Interviewer: Glu48 stands out at this site: it is the one acidic residue in a patch otherwise made of basic, polar and nonpolar ones. It belongs to an ArnR1-like winged helix-turn-helix domain-containing protein from unclassified Thermoplasmatales, and the binder is a nanobody. Residues are numbered sequentially along each chain.
The target sequence: MENELELIKRHIHVFKILKEKQPLGINKLSEITKYPKHMIRYSLRILEQDKLIKPSSKGAITSKESSEVMKLFKKSLDKIGRTIEEIKREN
The starting nanobody: DVQLVESGGGLVQAGGSLRLSCAASGFTFSDYLMYWGRQAPGKGREWVSGITRDGSDIAYASSVKGRFTISRDNAKNTLYLQMNNLKPEDTALYYCVKLLDPGDYPDADDLEDLYWGQGTQVTVSS

Computed backbone of the complex, before any changes:
């Protein structure tokens, strides 16, 4: 569970840097974040699969859909948080 | 076997036009972001232009912007470069360039880890 949360945090970290400083490729993102290039590559593939980013001729950029996708993701996190609180109260 | 074969180069007077073609084979062309690069005599390799898989995003080096047009035809596995208003400083060997991995996001100024074609010579006389 903690490894999955850390992975999600890394994906969001990469996305936020792209939102501010796009376009960026794997080398620049690795330099900025201090994550190894293979971790950046994986995060970018997940972010693209979820339609948060897309490739450009100069590197990764955020997609037109990213604000709406992120809004839905935040709603899902809220639901997870409520479920976690229910689990904690039942025990 | 991956092959990138450039054609359409030649000798042209300043102000003239040329259209370069790159015939691609040995890979799924439509899955790859593609570039044009060039190497002038006595100089290093230079990124010229890039185009995404579906053509939705295009970029140019500042030295060629407004004069060159990159395009692709995924049905024909062909990359193009229309070069207008050519200048003597455009004299170079022009290469079609492919990512090694279709899922990668190389930075625009990073020419390592790319597959370069055979090249076609463009010579612009004054």
């Amino acid at each position: 569970m903690e490894n999955e949360l850390e992975l999600i945090k890394r994906h969001i970290h990469v996305f936020k840097i792209l939102k501010e400083k796009q376009p960026l490729g794997i080398n620049k993102l690795s330099e900025i974040t201090k994550y190894p290039k293979h971790m950046i590559r994986y995060s970018l593939r997940i972010l693209e699969q979820d339609k948060l980013i897309k490739p450009s001729s100069k590197g990764a950029i955020t997609s037109k859909e990213s604000s709406e996708v992120m809004k839905l993701f935040k709603k899902s996190l809220d639901k997870i948080g409520r479920t976690i609180e229910e689990i904690k109260r039942e025990n | 076997d991956v092959q990138l074969v450039e054609s359409g180069g030649g000798l042209v007077q300043a102000g003239g036009s040329l259209r370069l073609s790159c015939a691609a084979s040995g890979f799924t062309f439509s899955d790859y972001l593609m570039y044009w690069g060039r190497q002038a005599p006595g100089k290093g390799r230079e990124w010229v232009s890039g185009i995404t898989r579906d053509g939705s995003d295009i970029a140019y080096a500042s030295s060629v912007k407004g004069r060159f047009t990159i395009s692709r035809d995924n049905a024909k596995n062909t990359l193009y470069l229309q070069m207008n208003n050519l200048k003597p400083e455009d004299t170079a060997l022009y290469y079609c360039v492919k990512l090694l991995d279709p899922g990668d996001y190389p930075d625009a100024d990073d020419l390592e880890d790319l597959y370069w074609g055979q090249g076609t010579q463009v010579t612009v006389s004054s």
What surrounds Glu48, and how does the nanobody meet it?

Designer: The target's Lys28, Lys37, Arg41, Arg45 and Lys58 supply positive charge, Ile26, Ile53, Pro55 and Ala60 a nonpolar surface, and Ser56 to Gly59 a polar turn. In the starting model, Arg53 in the binder's CDR2 pairs with Glu48, while a CDR3 rich in aspartate faces the basic side. Structures and verdicts alike are computed: a model's score of the interface decides each one, with no assay behind it.

Interviewer: The first mutant is p.Gly50Leu + p.Asp104Glu, in CDR2 and CDR3. Do these substitutions hurt or help predicted binding?

Designer: Neither; the prediction is about level, and the working design stays as it is. Gly50 only grazes the target's Ser57. Asp104 packs on Ile26 and forms a salt bridge with Arg41. The mutant's own contacts can't be placed reliably, but glutamate keeps the negative charge, which may be why little changes.

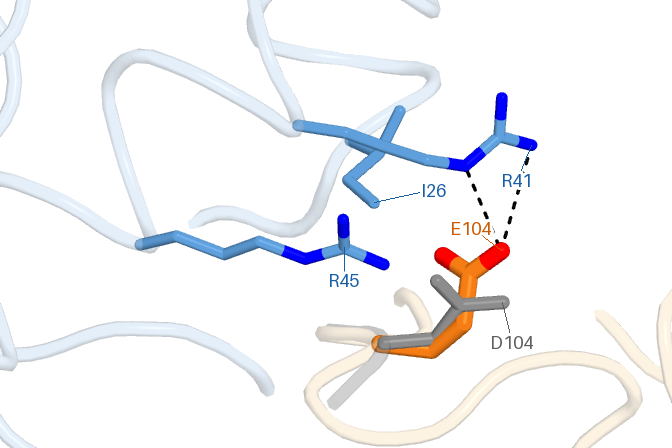
p.Asp104Glu, with the old side chain gray, the new one orange and the target's Ile26, Arg41 and Arg45 blue. Dashes in these pictures mark polar contacts in a single prediction; some don't hold up in repeat predictions, and the text doesn't count them.

Interviewer: Next is p.Ala59Leu + p.Asp109Gln. Does this mutant become less effective at binding, by prediction?

Designer: Yes, plainly less effective, so neither substitution is kept. Ala59, in CDR2, makes a backbone hydrogen bond to the target's Ser57 and packs on Lys58. Asp109, in CDR3, forms a salt bridge with Lys28. The new contacts are uncertain. Glutamine has no charge to offer Lys28, a plausible cause, though leucine's extra bulk can't be ruled out.

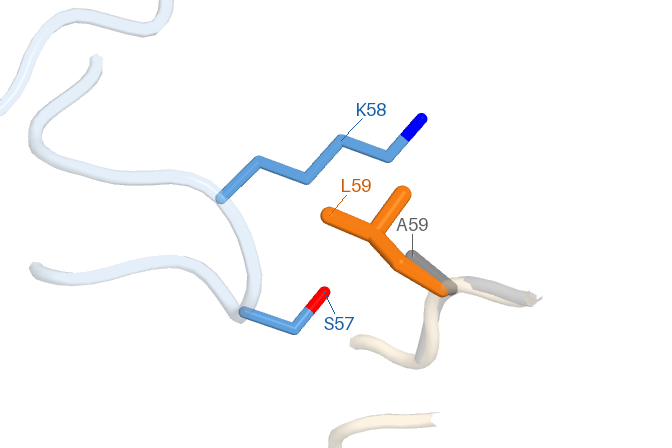
p.Ala59Leu, laid onto the earlier design's pose, near the target's Ser57 and Lys58.

Interviewer: Then p.Tyr105Ile + p.Leu114Ala, both in CDR3. Would they help or hurt the modelled interaction?

Designer: Help, clearly, and both carry forward into the working design. Tyr105 packs on the target's Leu44, Pro55 and Ala60, hydrogen-bonds to Glu48, and shares a backbone-to-backbone hydrogen bond with Ile26. Ile105 gives up the Glu48 bond, keeps the rest and adds Gly59. An aliphatic side chain probably suits this nonpolar patch. Residue 114 has no steady target contact before or after, and the pair isn't tested apart.

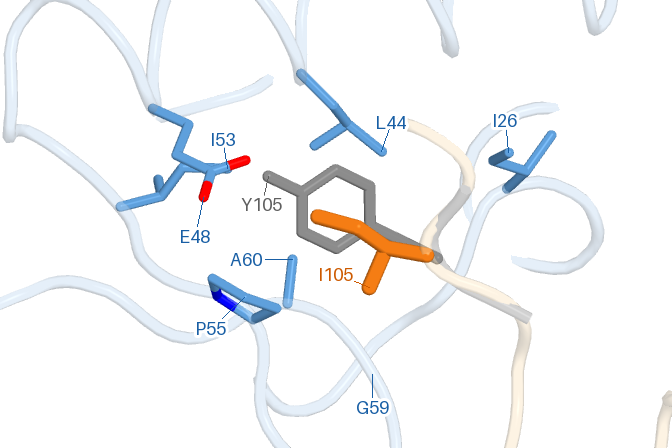
p.Tyr105Ile, with the target's Ile26, Leu44, Glu48, Ile53, Pro55, Gly59 and Ala60.

Interviewer: On that design, p.Tyr35Ser + p.Ala108Tyr changes CDR1 and CDR3. Hurt or help, in the prediction?

Designer: Neither; it comes out about even and isn't adopted. Tyr35 has only a faint contact with the target's Ser57, and Ser35 has none that lasts. Ala108 packs on Lys58; Tyr108 does too, and adds a backbone-to-backbone hydrogen bond there. Meanwhile the binder's Leu33 loses its packing on Pro55. Gain and loss may simply cancel.

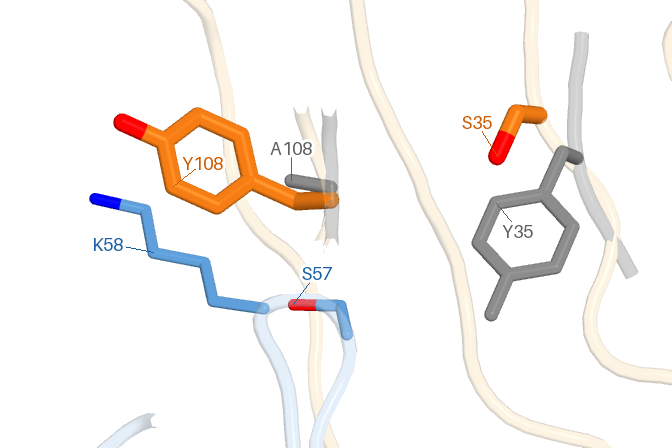
p.Ala108Tyr and p.Tyr35Ser, with the target's Ser57 and Lys58.

Interviewer: p.Asp107Phe + p.Ala108Asp alters two CDR3 neighbors. Is the mutant predicted to be less effective?

Designer: Yes, far less effective, and it is dropped. Asp107's side chain hydrogen-bonds to the backbone of the target's Gly25, Asn27 and Lys28, and packs on Gly25 and Lys28. Ala108 packs on Lys58. No dependable pose shows what replaces this, but phenylalanine's side chain can't make those hydrogen bonds, which likely matters.

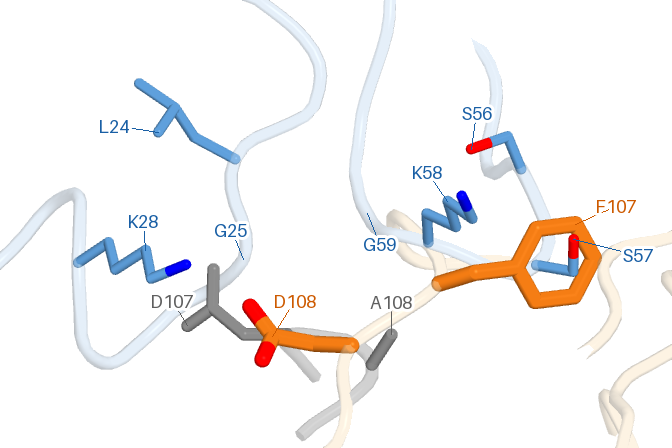
p.Asp107Phe and p.Ala108Asp, laid onto the earlier design's pose, near the target's Leu24, Gly25, Lys28, Ser56, Ser57, Lys58 and Gly59.

Interviewer: What about p.Asp57Ser + p.Pro106Phe? Would it help or hurt, as modelled?

Designer: Hurt, and by a wide margin; the working design stands. Asp57, in CDR2, packs on the target's Ser56 and hydrogen-bonds to both the backbone and side chain of Ser57. Pro106, in CDR3, lightly touches Gly25, Ile26, Lys58 and Gly59. The mutant's contacts are unclear. Serine is shorter than aspartate and may not reach Ser57 as well, but the bulky phenylalanine is an equal suspect.

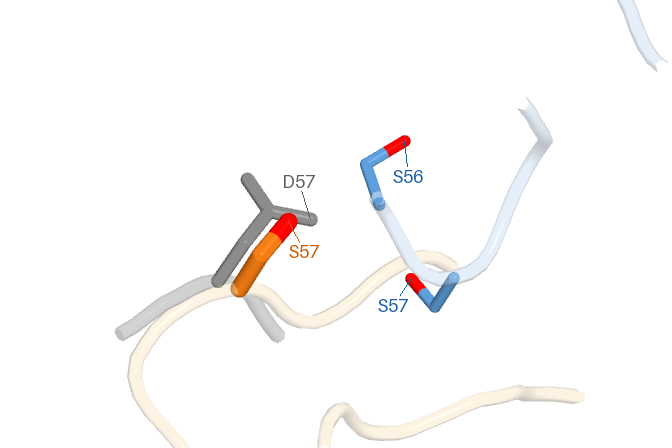
p.Asp57Ser, with the target's Ser56 and Ser57.

Interviewer: p.Thr52Asp + p.Ala59Pro sits wholly in CDR2. Does it hurt or help predicted binding?

Designer: It hurts, plainly, and goes no further. Thr52 packs on the target's Ser56, and Ala59 again brings its backbone hydrogen bond to Ser57 and its packing on Lys58. The model can't settle the new arrangement. Proline is poorly suited to backbone hydrogen bonding, so losing the Ser57 bond is a reasonable guess.

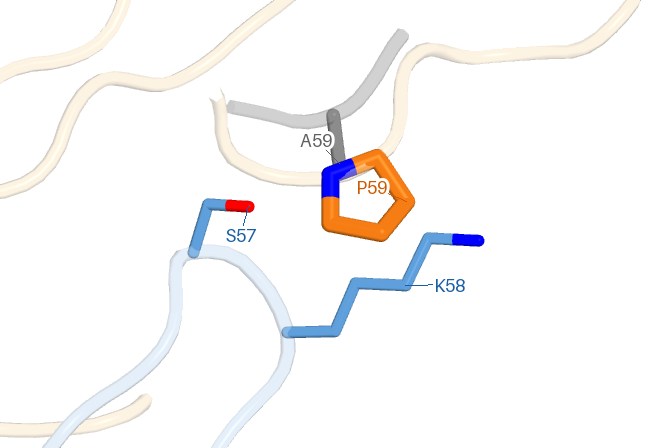
p.Ala59Pro, laid onto the earlier design's pose, near the target's Ser57 and Lys58.

Interviewer: Now p.Ile58Ser + p.Asp107Trp. Does that render the binder less effective, by prediction?

Designer: Yes, far less, and neither change is retained. Ile58, in CDR2, just brushes the target's Ser57. Asp107 holds the backbone of Gly25, Asn27 and Lys28. Tryptophan puts a large aromatic ring where a small acid sits, probably a poor exchange, though its actual placement is uncertain.

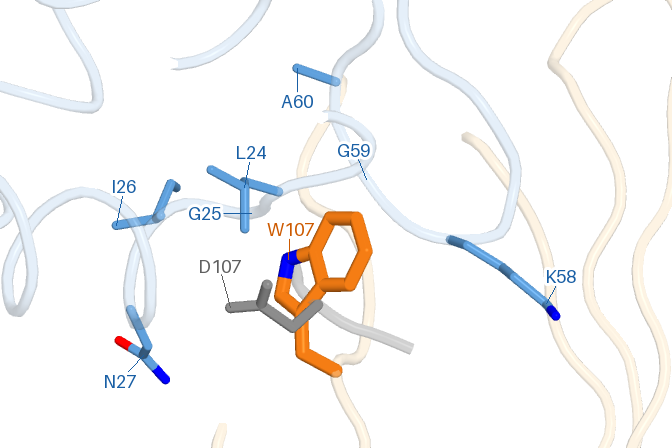
p.Asp107Trp, laid onto the earlier design's pose, near the target's Leu24, Gly25, Ile26, Asn27, Lys58, Gly59 and Ala60.

Interviewer: p.Asp104Gln + p.Asp110Asn neutralizes two CDR3 acids. Would that help or hurt the computed interaction?

Designer: Hurt, plainly; both aspartates stay. Asp104 pairs with the target's Arg41 and packs on Ile26, while Asp110 hydrogen-bonds to Asn27. How the amides sit is unresolved. Glutamine can't form the salt bridge with Arg41, whereas glutamate, which can, leaves the earlier prediction level. That fits a need for charge, without isolating it from Asp110.

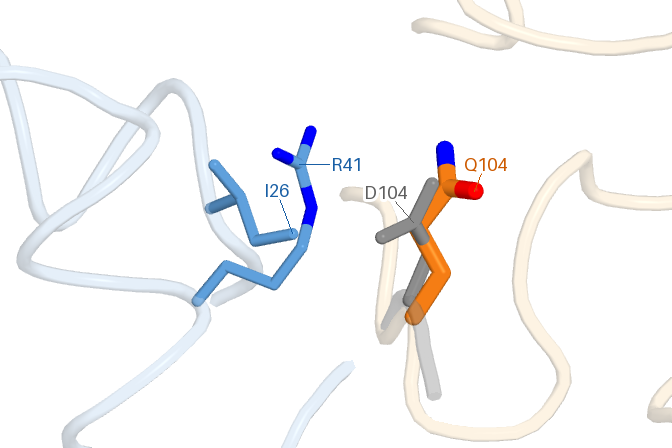
p.Asp104Gln, with the target's Ile26 and Arg41.

Interviewer: p.Arg53Trp + p.Ile105Tyr touches the Glu48 contact and puts tyrosine back at 105. Hurt or help, as predicted?

Designer: Hurts, plainly, so Arg53 and Ile105 remain. Arg53 forms the salt bridge with the target's Glu48; Ile105 packs on Leu44, Pro55, Gly59 and Ala60. The new side chains have no settled position. Tryptophan carries no positive charge for Glu48, the simplest explanation, but the return to tyrosine may contribute.

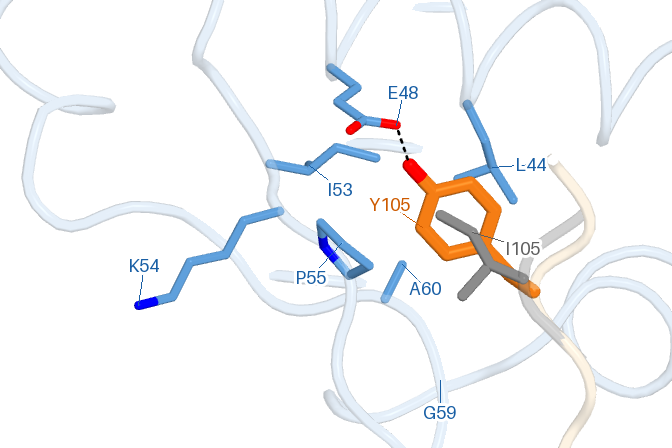
p.Ile105Tyr, with the target's Leu44, Glu48, Ile53, Lys54, Pro55, Gly59 and Ala60.

Interviewer: The same tryptophan comes with a different partner in p.Arg53Trp + p.Asp110Ser. Is this mutant less effective in the prediction?

Designer: Yes, far less effective, and it is set aside. The contacts at risk are Arg53's salt bridge with the target's Glu48 and Asp110's hydrogen bond to Asn27. Nothing reliable shows their replacements. Both substitutions remove a charge, which probably costs binding, but the shares can't be divided.

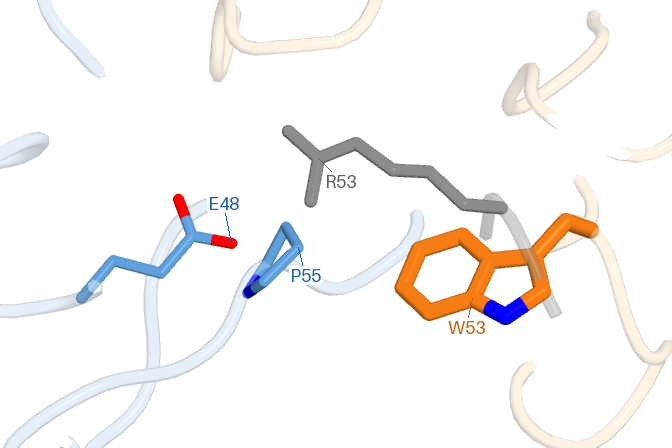
p.Arg53Trp, with the target's Glu48 and Pro55.

Interviewer: And p.Tyr35Leu + p.Arg53Ala? Would it help or hurt, by the model's reckoning?

Designer: Hurt, plainly; the working design is unchanged. Tyr35 has little contact to lose, only a touch on the target's Ser57. Arg53 has its bond with Glu48, and alanine is too short and uncharged to replace it. That is the likelier cause, though the mutant's pose is not dependable.

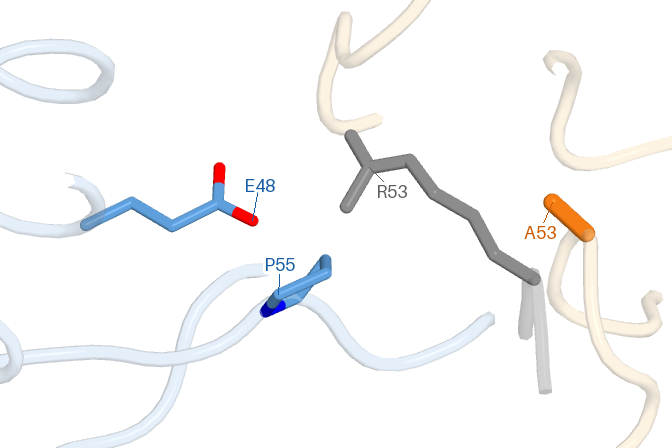
p.Arg53Ala, with the target's Glu48 and Pro55.

Interviewer: p.Leu99Pro + p.Asp101Glu goes back to CDR3. Do these substitutions hurt or help predicted binding?

Designer: They help, clearly, and both join the working design. Residue 99 has no steady target contact either way. Asp101 pairs with the target's Arg45; Glu101 packs on Arg41 instead. Elsewhere, Thr52 gains packing on Pro55, Pro106 a backbone-to-backbone hydrogen bond with Gly59, and Asp110 packing on Gly25. Ile105 loses its Ile26 bond and Leu44 packing, and Asp107 its bond to Lys28's backbone. This mixed ledger doesn't really explain the gain.

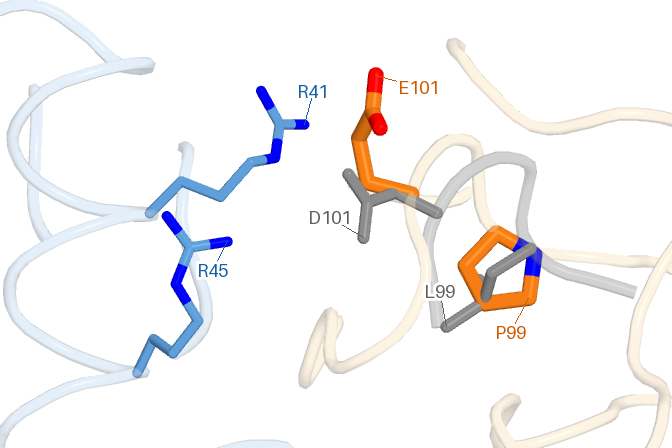
p.Asp101Glu and p.Leu99Pro, with the target's Arg41 and Arg45.

Interviewer: On the updated design, p.Ala59Met + p.Ile105Tyr is tried. Does it make the binder less effective, as computed?

Designer: Yes, far less, so neither is adopted. Met59 loses the backbone bond to the target's Ser57 and the Lys58 packing, resting on Ser56 and Ser57 instead. Tyr105 recovers its Ile26 and Glu48 hydrogen bonds and packs widely, yet the whole pose shifts. Leu33 leaves Pro55, Thr52 leaves Ser56, and Asp57 loses a Ser57 bond. Asp104 also ends up near Glu48, where like charges should repel, one likely cost.

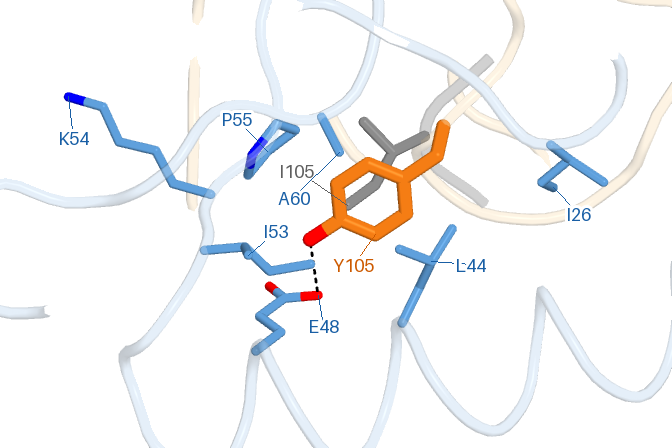
p.Ile105Tyr, with the target's Ile26, Leu44, Glu48, Ile53, Lys54, Pro55 and Ala60.

Interviewer: p.Ile58Gln + p.Asp113Asn pairs CDR2 with late CDR3. Help or hurt, in the prediction?

Designer: Hurt, severely; both original residues stay. Ile58 makes only slight contact with the target's Ser57, while Asp113 forms a salt bridge with Lys37. The replacement contacts are unknown. Asparagine is uncharged, so losing that bridge is the natural suspicion.

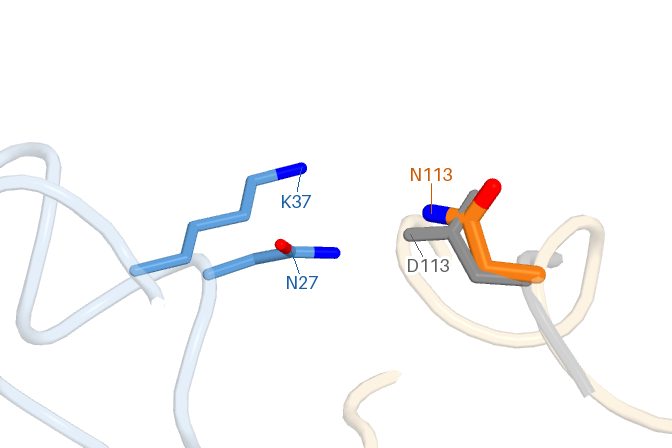
p.Asp113Asn, laid onto the earlier design's pose, near the target's Asn27 and Lys37.

Interviewer: p.Thr52Ser + p.Asp107Gln looks milder on paper. Does it hurt or help predicted binding?

Designer: It hurts, and heavily, so it is rejected. Thr52 packs on the target's Pro55 and Ser56; Asp107 packs on Gly25 and hydrogen-bonds to its backbone. Glutamine can still hydrogen-bond, but it is longer and uncharged, which may spoil the fit. The model offers no firm pose to check that.

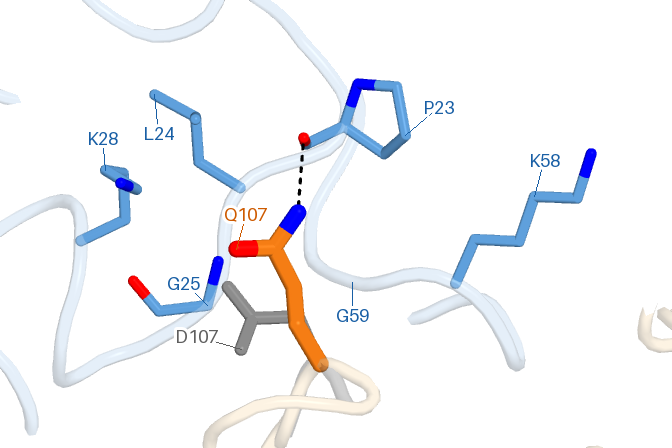
p.Asp107Gln, with the target's Pro23, Leu24, Gly25, Lys28, Lys58 and Gly59.

Interviewer: And p.Pro106Arg + p.Asp107Pro, side by side in CDR3? Less effective, by prediction?

Designer: Yes, far less effective; the working design holds. Pro106 shares a backbone-to-backbone hydrogen bond with the target's Gly59, and Asp107 holds Gly25. Proline's side chain can't hydrogen-bond to Gly25, a probable loss, but arginine at 106 could also be to blame.

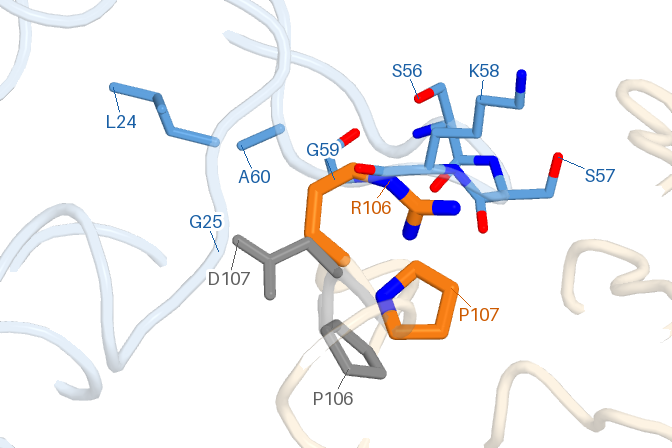
p.Pro106Arg and p.Asp107Pro, laid onto the earlier design's pose, near the target's Leu24, Gly25, Ser56, Ser57, Lys58, Gly59 and Ala60.

Interviewer: p.Glu101Lys + p.Ala108Pro reverses a charge in CDR3. Would it help or hurt the modelled interaction?

Designer: Help, clearly, and both are carried forward. Lys101 packs on the target's Arg41, as Glu101 does; with two positive charges together, charge doesn't explain the gain. Ala108 has no steady contact in the working design, but Pro108 packs on Lys58, and Asp107 adds packing on Leu24. That extra packing may be the benefit.

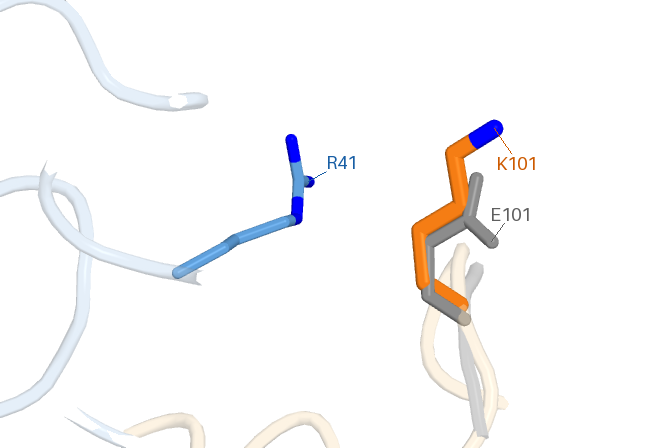
p.Glu101Lys, with the target's Arg41.

Interviewer: So which design finishes best?

Designer: This last one. It carries p.Leu99Pro, p.Glu101Lys (originally Asp101), p.Tyr105Ile, p.Ala108Pro and p.Leu114Ala, and is predicted to be far better than the start. Confidence in its modelled interface is moderate, and whether it really binds is unknown.
The final nanobody: DVQLVESGGGLVQAGGSLRLSCAASGFTFSDYLMYWGRQAPGKGREWVSGITRDGSDIAYASSVKGRFTISRDNAKNTLYLQMNNLKPEDTALYYCVKPLKPGDIPDPDDLEDAYWGQGTQVTVSS

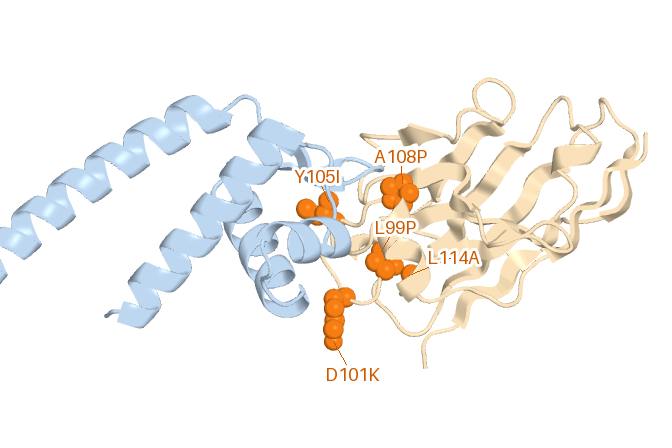
The whole final complex, target pale blue and binder pale orange, with side chains that differ from the start as orange spheres.

Interviewer: What does this target want from a binder?

Designer: The predictions favor acids in CDR3 against its basic side. Asp107 is the firmest case: phenylalanine, tryptophan, glutamine and proline all fall far behind, though always with a partner change. Asp104 tolerates glutamate but apparently not glutamine; Asp109, Asp110 and Asp113 also look worth keeping, on thinner evidence. In CDR2, Arg53 answers Glu48, and every mutant without it does worse. Ala59 should stay small, since leucine, proline and methionine all accompany losses, and Asp57 seems to suit the serine turn.

At 105, isoleucine is favored over tyrosine beside Pro55, Gly59 and Ala60. Proline looks good at 108 against Lys58, and 101 accepts either charge. The things to avoid are neutralizing the charged contacts, crowding Ala59, and placing bulk at 106 or 107. Because substitutions always come in pairs, each lesson remains a predicted tendency.